# Nanobody edits against ribosomal protein uS8

The target is small ribosomal subunit protein uS8 from the Patescibacteria group.

Target sequence, possibly a single domain: MTDPLADLLIRIKNAQSSKHKTTLVPYSRLKESLVKILITNNYLTDYQVEGNQAAEKNLNLTLKYVRKQPAVAQIKRISKPGVRHYVNQFNIKKLTIGRGLVIISTSQGMMTAKEARKQRLGGEIICKIN

Starting nanobody, numbered sequentially along the chain: QVQLVESGGGLVQAGGSLRLSCAASESTFRYYDVGWFRQAPGPEREFVATITAGAGITYYRNSVKGRFTISRDNAKNTVYLQMNNMKPEDTAVYYCAATLVPFEDPSGGPYYWGQGTQVTVSS

Folding the sequences together gives this model.
Amino acid sequence: MTDPLADLLIRIKNAQSSKHKTTLVPYSRLKESLVKILITNNYLTDYQVEGNQAAEKNLNLTLKYVRKQPAVAQIKRISKPGVRHYVNQFNIKKLTIGRGLVIISTSQGMMTAKEARKQRLGGEIICKIN
Amino acid sequence: QVQLVESGGGLVQAGGSLRLSCAASESTFRYYDVGWFRQAPGPEREFVATITAGAGITYYRNSVKGRFTISRDNAKNTVYLQMNNMKPEDTAVYYCAATLVPFEDPSGGPYYWGQGTQVTVSS
């Protein structure tokens, strides 16, 4: 059940390919959590929640470009419906080495692999973003 | 990674007021849900108040409702706890905590803690 996150990432990628300044994505708590992670790791600039009711709420994302290039250059889905990939707390170090951002779903919530390592947690490997 | 510094603690008479501050150096602090927790002598740290990122929705422990107010000033990267009508039972070390995962979601635990500030209410 990762379709909402894939939808979010695809919408960001498509909007950046079209060189848009902003994009709207239907609201969910899971999407908002990933957006916060992307902002704090410099892949997005800002977000706001628009709308007054849960069913009609949107995330208005402010996209980020560095030297006129999309800040989100590449997205690789790791876990998909029917094919899940996990990492334990001892092997997570390998995911914190190198460039890019690896997103893990842990018992404490969704976080980066670097944060999961600090918290001594393992979990499901969701995606990698460059 | 966010680093938190609490301030504003001290000695106050019963019925008095104090304002605690939780400051961070990073501008991304505005995206964190932030909470105040306290620990009296004893093993457990108890929830006092939280404020969400974005909408700024607040939640309070029942024993402090109406007396304490949590607020945030994103321009100053600071969250405040205004404590009014203080009672001796409010005596504790107060900790600021921050998380990108909503407090109501799995486990609810904050990732980052300040060092704490002592609050003492004399009768």
């Amino acid at each position: 059940m990762t379709d909402p996150l894939a939808d979010l990432l695809i919408r960001i990628k498509n909007a950046q390919s079209s060189k848009h300044k902003t994009t709207l994505v239907p609201y969910s708590r899971l999407k908002e959590s990933l957006v916060k992670i992307l902002i704090t790791n410099n892949y997005l600039t800002d977000y706001q929640v628009e709308g007054n009711q849960a069913a009609e709420k949107n995330l208005n994302l402010t996209l980020k470009y560095v030297r006129k290039q999309p800040a989100v250059a590449q997205i690789k889905r790791i876990s998909k419906p029917g094919v899940r990939h996990y990492v334990n707390q001892f092997n997570i170090k390998k995911l914190t080495i190198g460039r890019g951002l690896v997103i893990i779903s842990t018992s404490q919530g969704m976080m980066t692999a670097k944060e999961a390592r600090k918290q001594r947690l393992g979990g499901e490997i969701i995606c990698k973003i460059n | 990674q966010v680093q938190l510094v609490e301030s504003g603690g001290g000695l106050v008479q019963a019925g008095g007021s104090l304002r605690l501050s939780c400051a961070a150096s990073e501008s991304t602090f505005r995206y964190y849900d932030v909470g105040w927790f306290r620990q009296a002598p004893g093993p457990e740290r108890e929830f006092v108040a939280t404020i969400t990122a974005g909408a700024g929705i607040t939640y309070y422990r029942n024993s402090v409702k109406g007396r304490f107010t949590i607020s945030r000033d994103n321009a100053k990267n600071t969250v405040y706890l205004q404590m009014n009508n203080m009672k001796p039972e409010d005596t504790a070390v107060y900790y600021c905590a921050a998380t990108l995962v909503p407090f109501e979601d799995p486990s609810g635990g904050p990732y980052y803690w300040g060092q704490g500030t002592q609050v003492t209410v004399s009768s």

All structures and binding outcomes here are computer predictions, not measurements.

Round 1. R30Y/L100T is predicted to bind much worse than the starting design. In that design, binder R30 in CDR1 forms a salt bridge with target D46, and L100 in CDR3 rests against target K36, I37 and T40. The variant cannot be placed with confidence, so its contacts are unknown. Tyrosine lacks the charge and threonine offers less nonpolar surface, and either could matter.

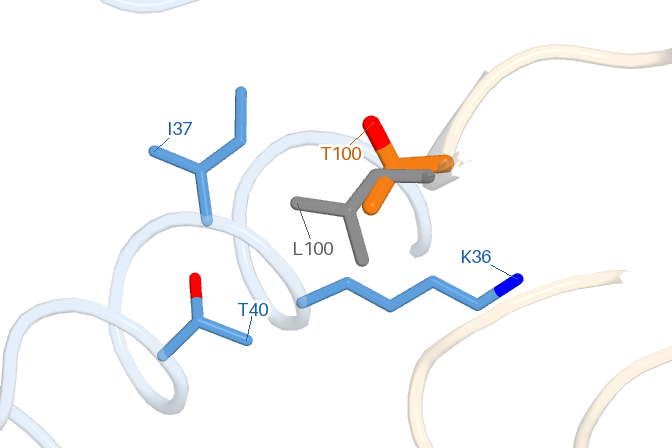
L100T near target K36, I37 and T40, with the variant overlaid on the earlier pose (old side chain gray, new orange, target residues blue). Here and below, any dashes link polar atoms that lie close in one sampled model; a bond that most other predictions lack is treated as absent in the text.

Round 2. With G54K/P102V, predicted engagement of the target intensifies. In CDR2, G54 only grazes target Y47, whereas lysine lies against it, hydrogen-bonds to its backbone and pairs with target D46, which binder R30 releases. In CDR3, P102 hardly reaches target S33. Valine, which has the backbone NH that proline lacks, makes a backbone hydrogen bond to S33 and contacts target R29. Both edits plausibly help, and the variant becomes the incumbent.

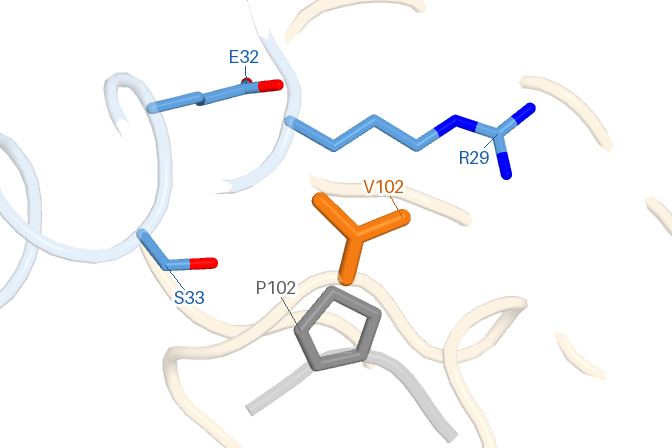
P102V beside target R29, E32 and S33.

Round 3. For K54L/E104N, predicted affinity holds steady. Leucine keeps the contact with target Y47 but loses lysine's hydrogen bond and salt bridge. In CDR3, asparagine gives up the salt bridge from E104 to target R29 and only brushes that residue. Binder R30 regains target D46, which may offset these losses. The incumbent stays.

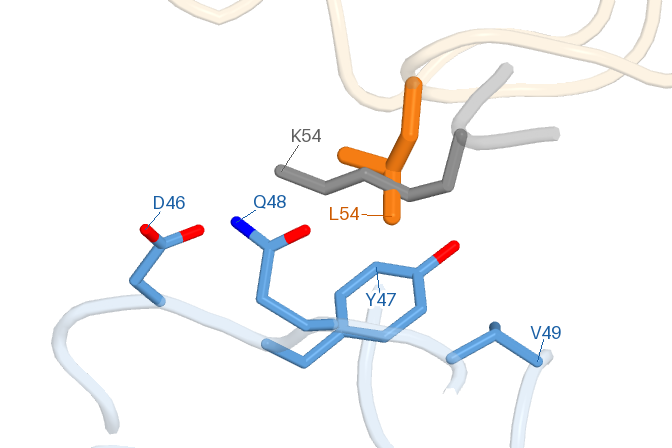
K54L with target D46, Y47, Q48 and V49.

Round 4. With Y31T/L100I, affinity is expected to fall sharply. The incumbent's Y31, in CDR1, lies against target I39, D46 and Y47 and hydrogen-bonds to D46. Its L100 contacts target K36, I37 and T40, with a backbone hydrogen bond to K36. No reliable pose emerges for the variant. Threonine is probably too short to replace the ring, and isoleucine's earlier branch may fit poorly against the target helix.

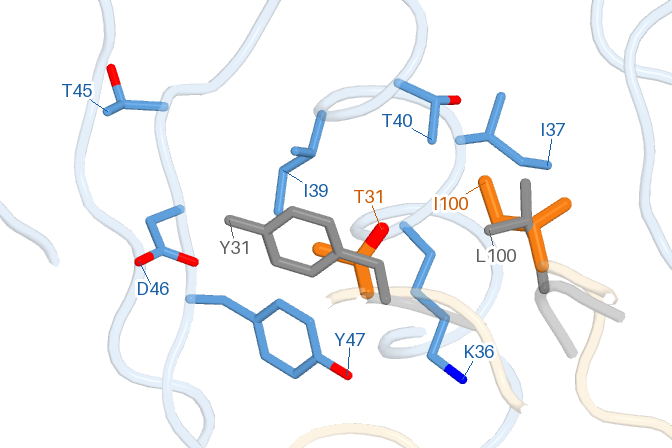
Y31T/L100I among target K36, I37, I39, T40, D46 and Y47.

Round 5. The modelled interaction benefits greatly from A53S/P110A/Y112F. In CDR2, serine's hydroxyl turns a marginal contact with target K36 into a hydrogen bond. In CDR3, P110 rests on target M111, while alanine instead meets target Q119 and forms a backbone-to-backbone hydrogen bond with target Q108, perhaps because the loop is freed from proline's ring. F112 stays against target E115 without tyrosine's hydrogen bond, and binder R30 recovers its salt bridge to target D46. The gain cannot be assigned to one edit, and all three enter the incumbent.

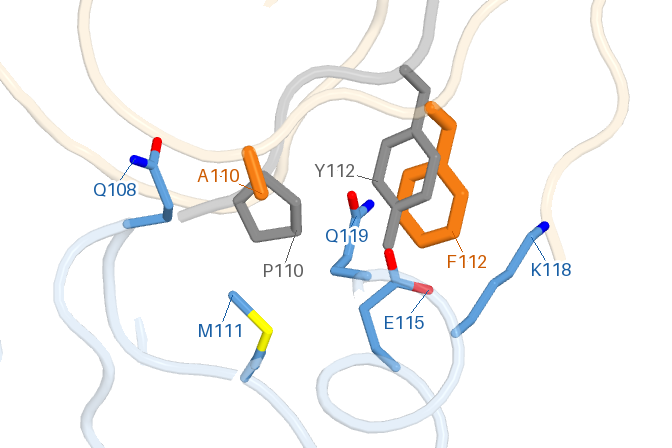
P110A/Y112F beside target Q108, M111, E115, K118 and Q119.

Round 6. The computed change in binding for V102L/F112Y is a large decrease. V102 fits against target R29, E32 and K36 and makes a backbone hydrogen bond to target S33, whereas leucine makes only a backbone hydrogen bond to R29. The restored Y112 scarcely meets target E115, and the backbone bond to target Q108 passes from binder A110 to binder G109. The longer leucine may be displacing CDR3, although the tyrosine could also contribute.

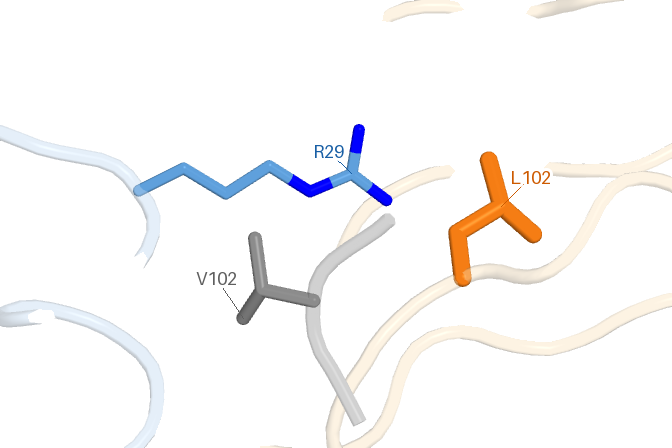
V102L near target R29, with the old binder overlaid on the new pose.

Round 7. R30Y/V101L/G109L is predicted to bind worse. Y30 finds no stable contact to replace the salt bridge with target D46. In CDR3, L101 keeps valine's contact with target G109 and adds target M110, while binder position 109 only skims target Q108 as either glycine or leucine. The lost charge pair is the most visible explanation. Since R30Y appears here with a smaller decline, L100T probably contributed in round 1, though the backgrounds differ.

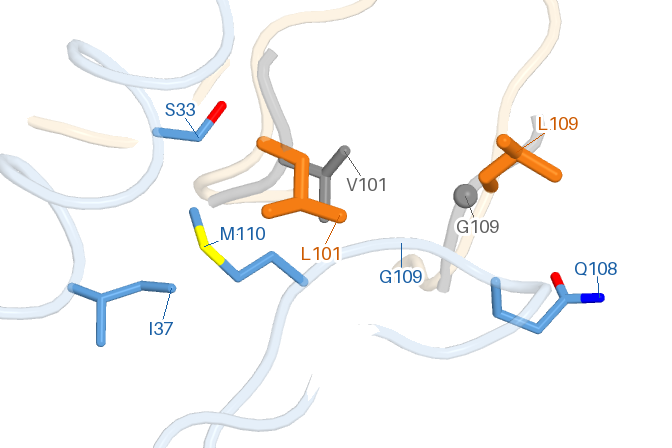
V101L/G109L with target S33, I37, Q108, G109 and M110.

Round 8. Modelled engagement wanes steeply with V102G/G109D. The variant has no dependable pose. Glycine removes the side chain that sits against target R29, E32 and K36, and may loosen the loop. Aspartate adds a charge where the binder had only a glancing contact with target Q108, and its effect cannot be separated.

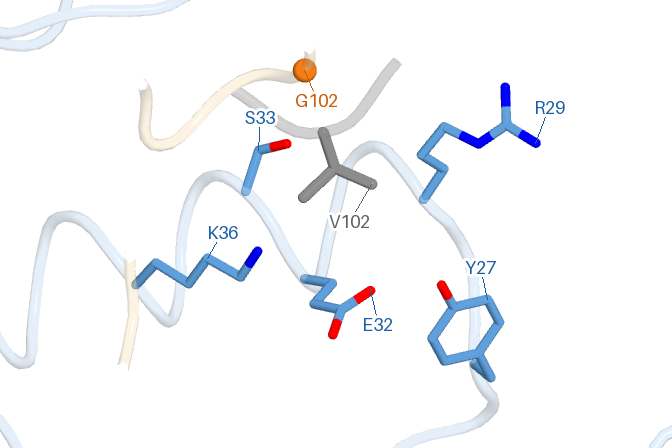
V102G near target Y27, R29, E32, S33 and K36.

Round 9. For K54I/A110S, predicted affinity declines. Like leucine in round 3, isoleucine keeps the contact with target Y47 but loses the backbone hydrogen bond and the salt bridge to target D46. This time binder R30 already pairs with D46, so there is no bridge to regain. S110 also holds neither of alanine's contacts with target Q108 and Q119, and either difference could account for the decline.

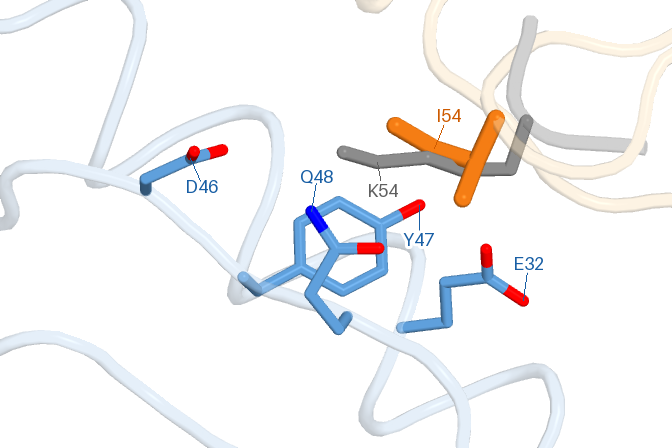
K54I with target E32, D46, Y47 and Q48.

Round 10. With T28S/L100I/Y111N, affinity is expected to drop markedly. In CDR1, serine lacks threonine's methyl group and nearly loses touch with target T40. I100 retains target K36 but not I37 or T40, suggesting that leucine's shape matters as well as its hydrophobicity. In CDR3, N111 loses the backbone hydrogen bond that Y111 makes to target Q119 and only grazes E115 and Q119. Binder A110 also loses its bond to target Q108, and F112 leaves target E115.

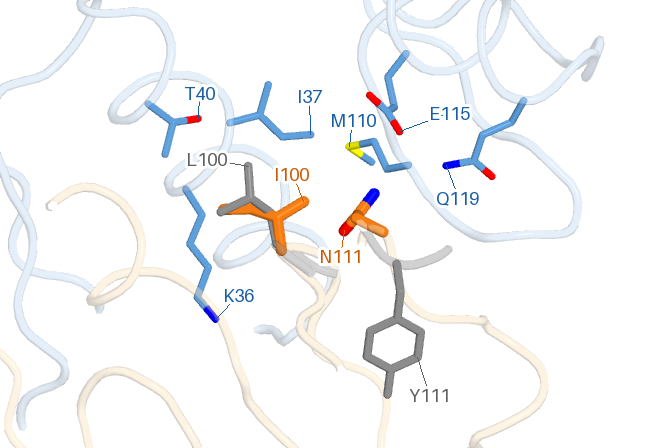
L100I/Y111N among target K36, I37, T40, M110, E115 and Q119.

Round 11. The predicted interaction suffers badly with T28S/Y31H/G109H. Histidine at 31 keeps the backbone hydrogen bond to target K36 and rests on target I39 and T40. It loses tyrosine's contact with target Y47 and its hydrogen bonds to target D46 and the T45 backbone, probably for lack of reach. S28 again hardly meets target T40, and H109 gains nothing at target Q108.

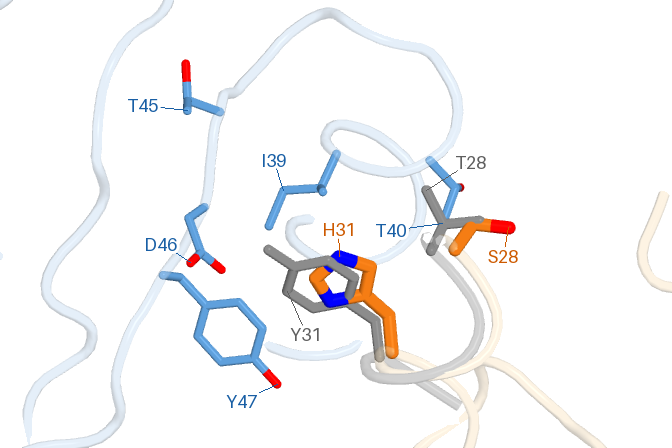
T28S/Y31H beside target I39, T40, T45, D46 and Y47.

Round 12. For Y32L/L100G/V102R, computed binding shows a large decrease. The model finds no convincing pose. Y32, in CDR1, only brushes target T40 in the incumbent, so the CDR3 edits are the likelier causes. Glycine strips away the side chain covering target K36, I37 and T40, while arginine brings bulk and positive charge close to target R29 and K36.

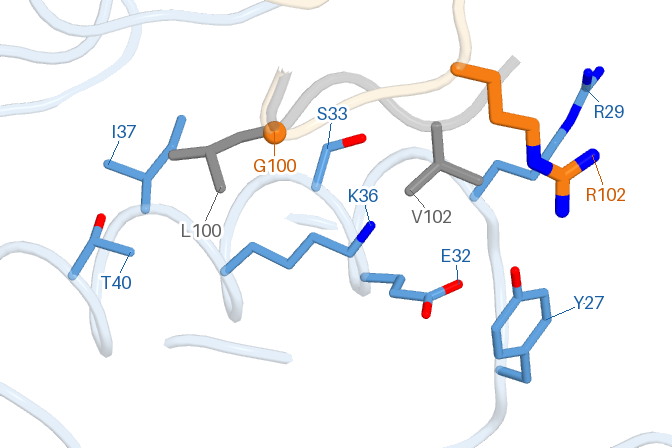
L100G/V102R near target R29, E32, S33, K36, I37 and T40, with the variant overlaid on the earlier pose.

Round 13. Y31Q/L100N is predicted to bind much worse. Again the placement is too uncertain to give contacts. Both edits put polar amides where the incumbent covers largely nonpolar surface, with Y31 on target I39 and Y47 and L100 on target I37. Burying amides there is probably unfavorable.

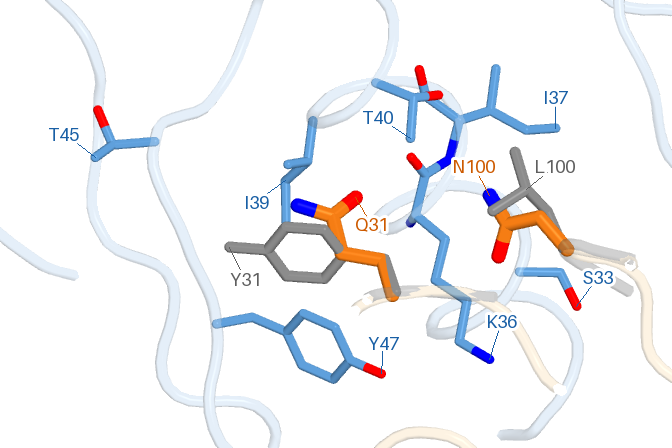
Y31Q/L100N near target K36, I37, I39, T40, T45 and Y47, with the variant overlaid on the earlier pose.

Round 14. Predicted engagement weakens greatly with Y31L/A110G. Leucine preserves the contacts with target I39 and Y47 and the backbone bond to target K36, but not the hydrogen bonds to target T45 and D46. Glycine keeps the backbone bond to target Q108 and loses target Q119. Nonpolar contact alone seems insufficient at position 31, although the missing methyl at 110 may share the cost.

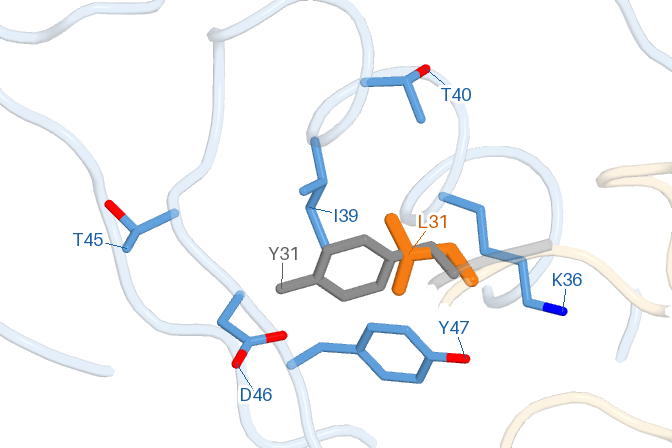
Y31L with target K36, I39, T40, T45, D46 and Y47.

Round 15. For Y31V/S53Y, modelled affinity declines sharply. Valine contacts target K36 and I39 but no longer reaches T45, D46 or Y47. Y53 trades serine's hydrogen bond to target K36 for contact with target Y47 and a hydrogen bond to its backbone. Binder K54, perhaps crowded out by the new ring, loses its packing on Y47 and its salt bridge to D46. A new bond from binder R30 to the target T45 backbone does not make up the loss.

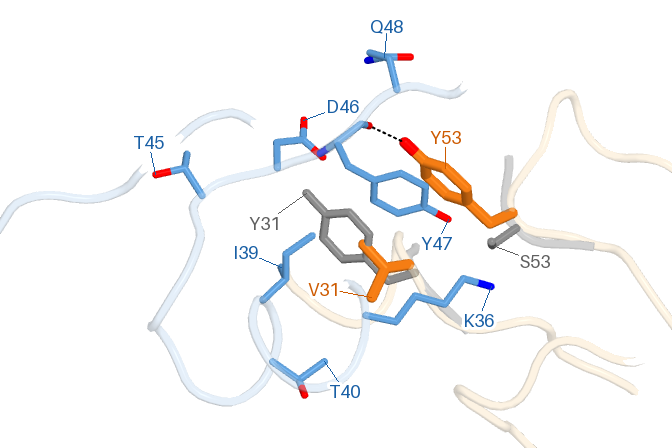
Y31V/S53Y among target K36, I39, T40, T45, D46, Y47 and Q48.

The best design is the round 5 incumbent, carrying A53S/G54K/P102V/P110A/Y112F. It is predicted to bind far better than the start, with moderate confidence in the modelled interface.

Final sequence: QVQLVESGGGLVQAGGSLRLSCAASESTFRYYDVGWFRQAPGPEREFVATITSKAGITYYRNSVKGRFTISRDNAKNTVYLQMNNMKPEDTAVYYCAATLVVFEDPSGGAYFWGQGTQVTVSS

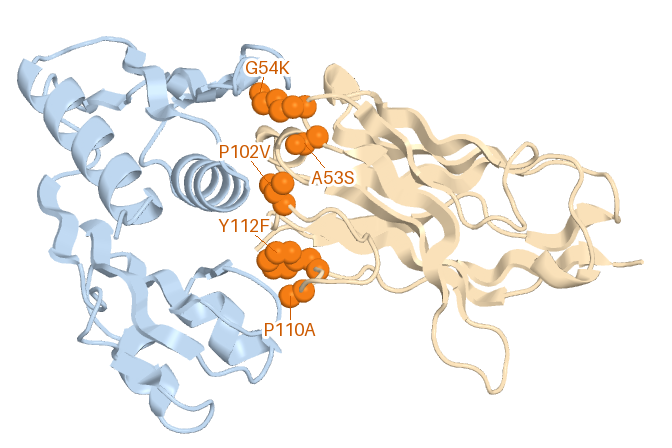
The final complex, with the target pale blue, the binder pale orange and side chains that differ from the start shown as orange spheres.

Every round combines edits, so the preferences at single positions are inferences. The predictions favor a binder that covers the target helix from R29 to T40 with closely fitting side chains: leucine at binder position 100, compact valine at 102 and threonine at 28. Binder D33 and S53 supply a salt bridge and a hydrogen bond to target K36. Tyrosine at 31 appears especially valuable, combining packing on target I39 and Y47 with hydrogen bonds to T45 and D46. Positive side chains at binder positions 30 and 54 suit target D46, though the lysine looks replaceable in one background. Against target Q108, E115 and Q119, the favored CDR3 has alanine at 110, followed by tyrosine and phenylalanine.

The predictions argue against replacing Y31 or L100, even conservatively, since every variant that does so fares much worse. They also disfavor glycine or longer side chains at 102 and a bulky ring at 53, and show no benefit from adding a side chain at binder position 109.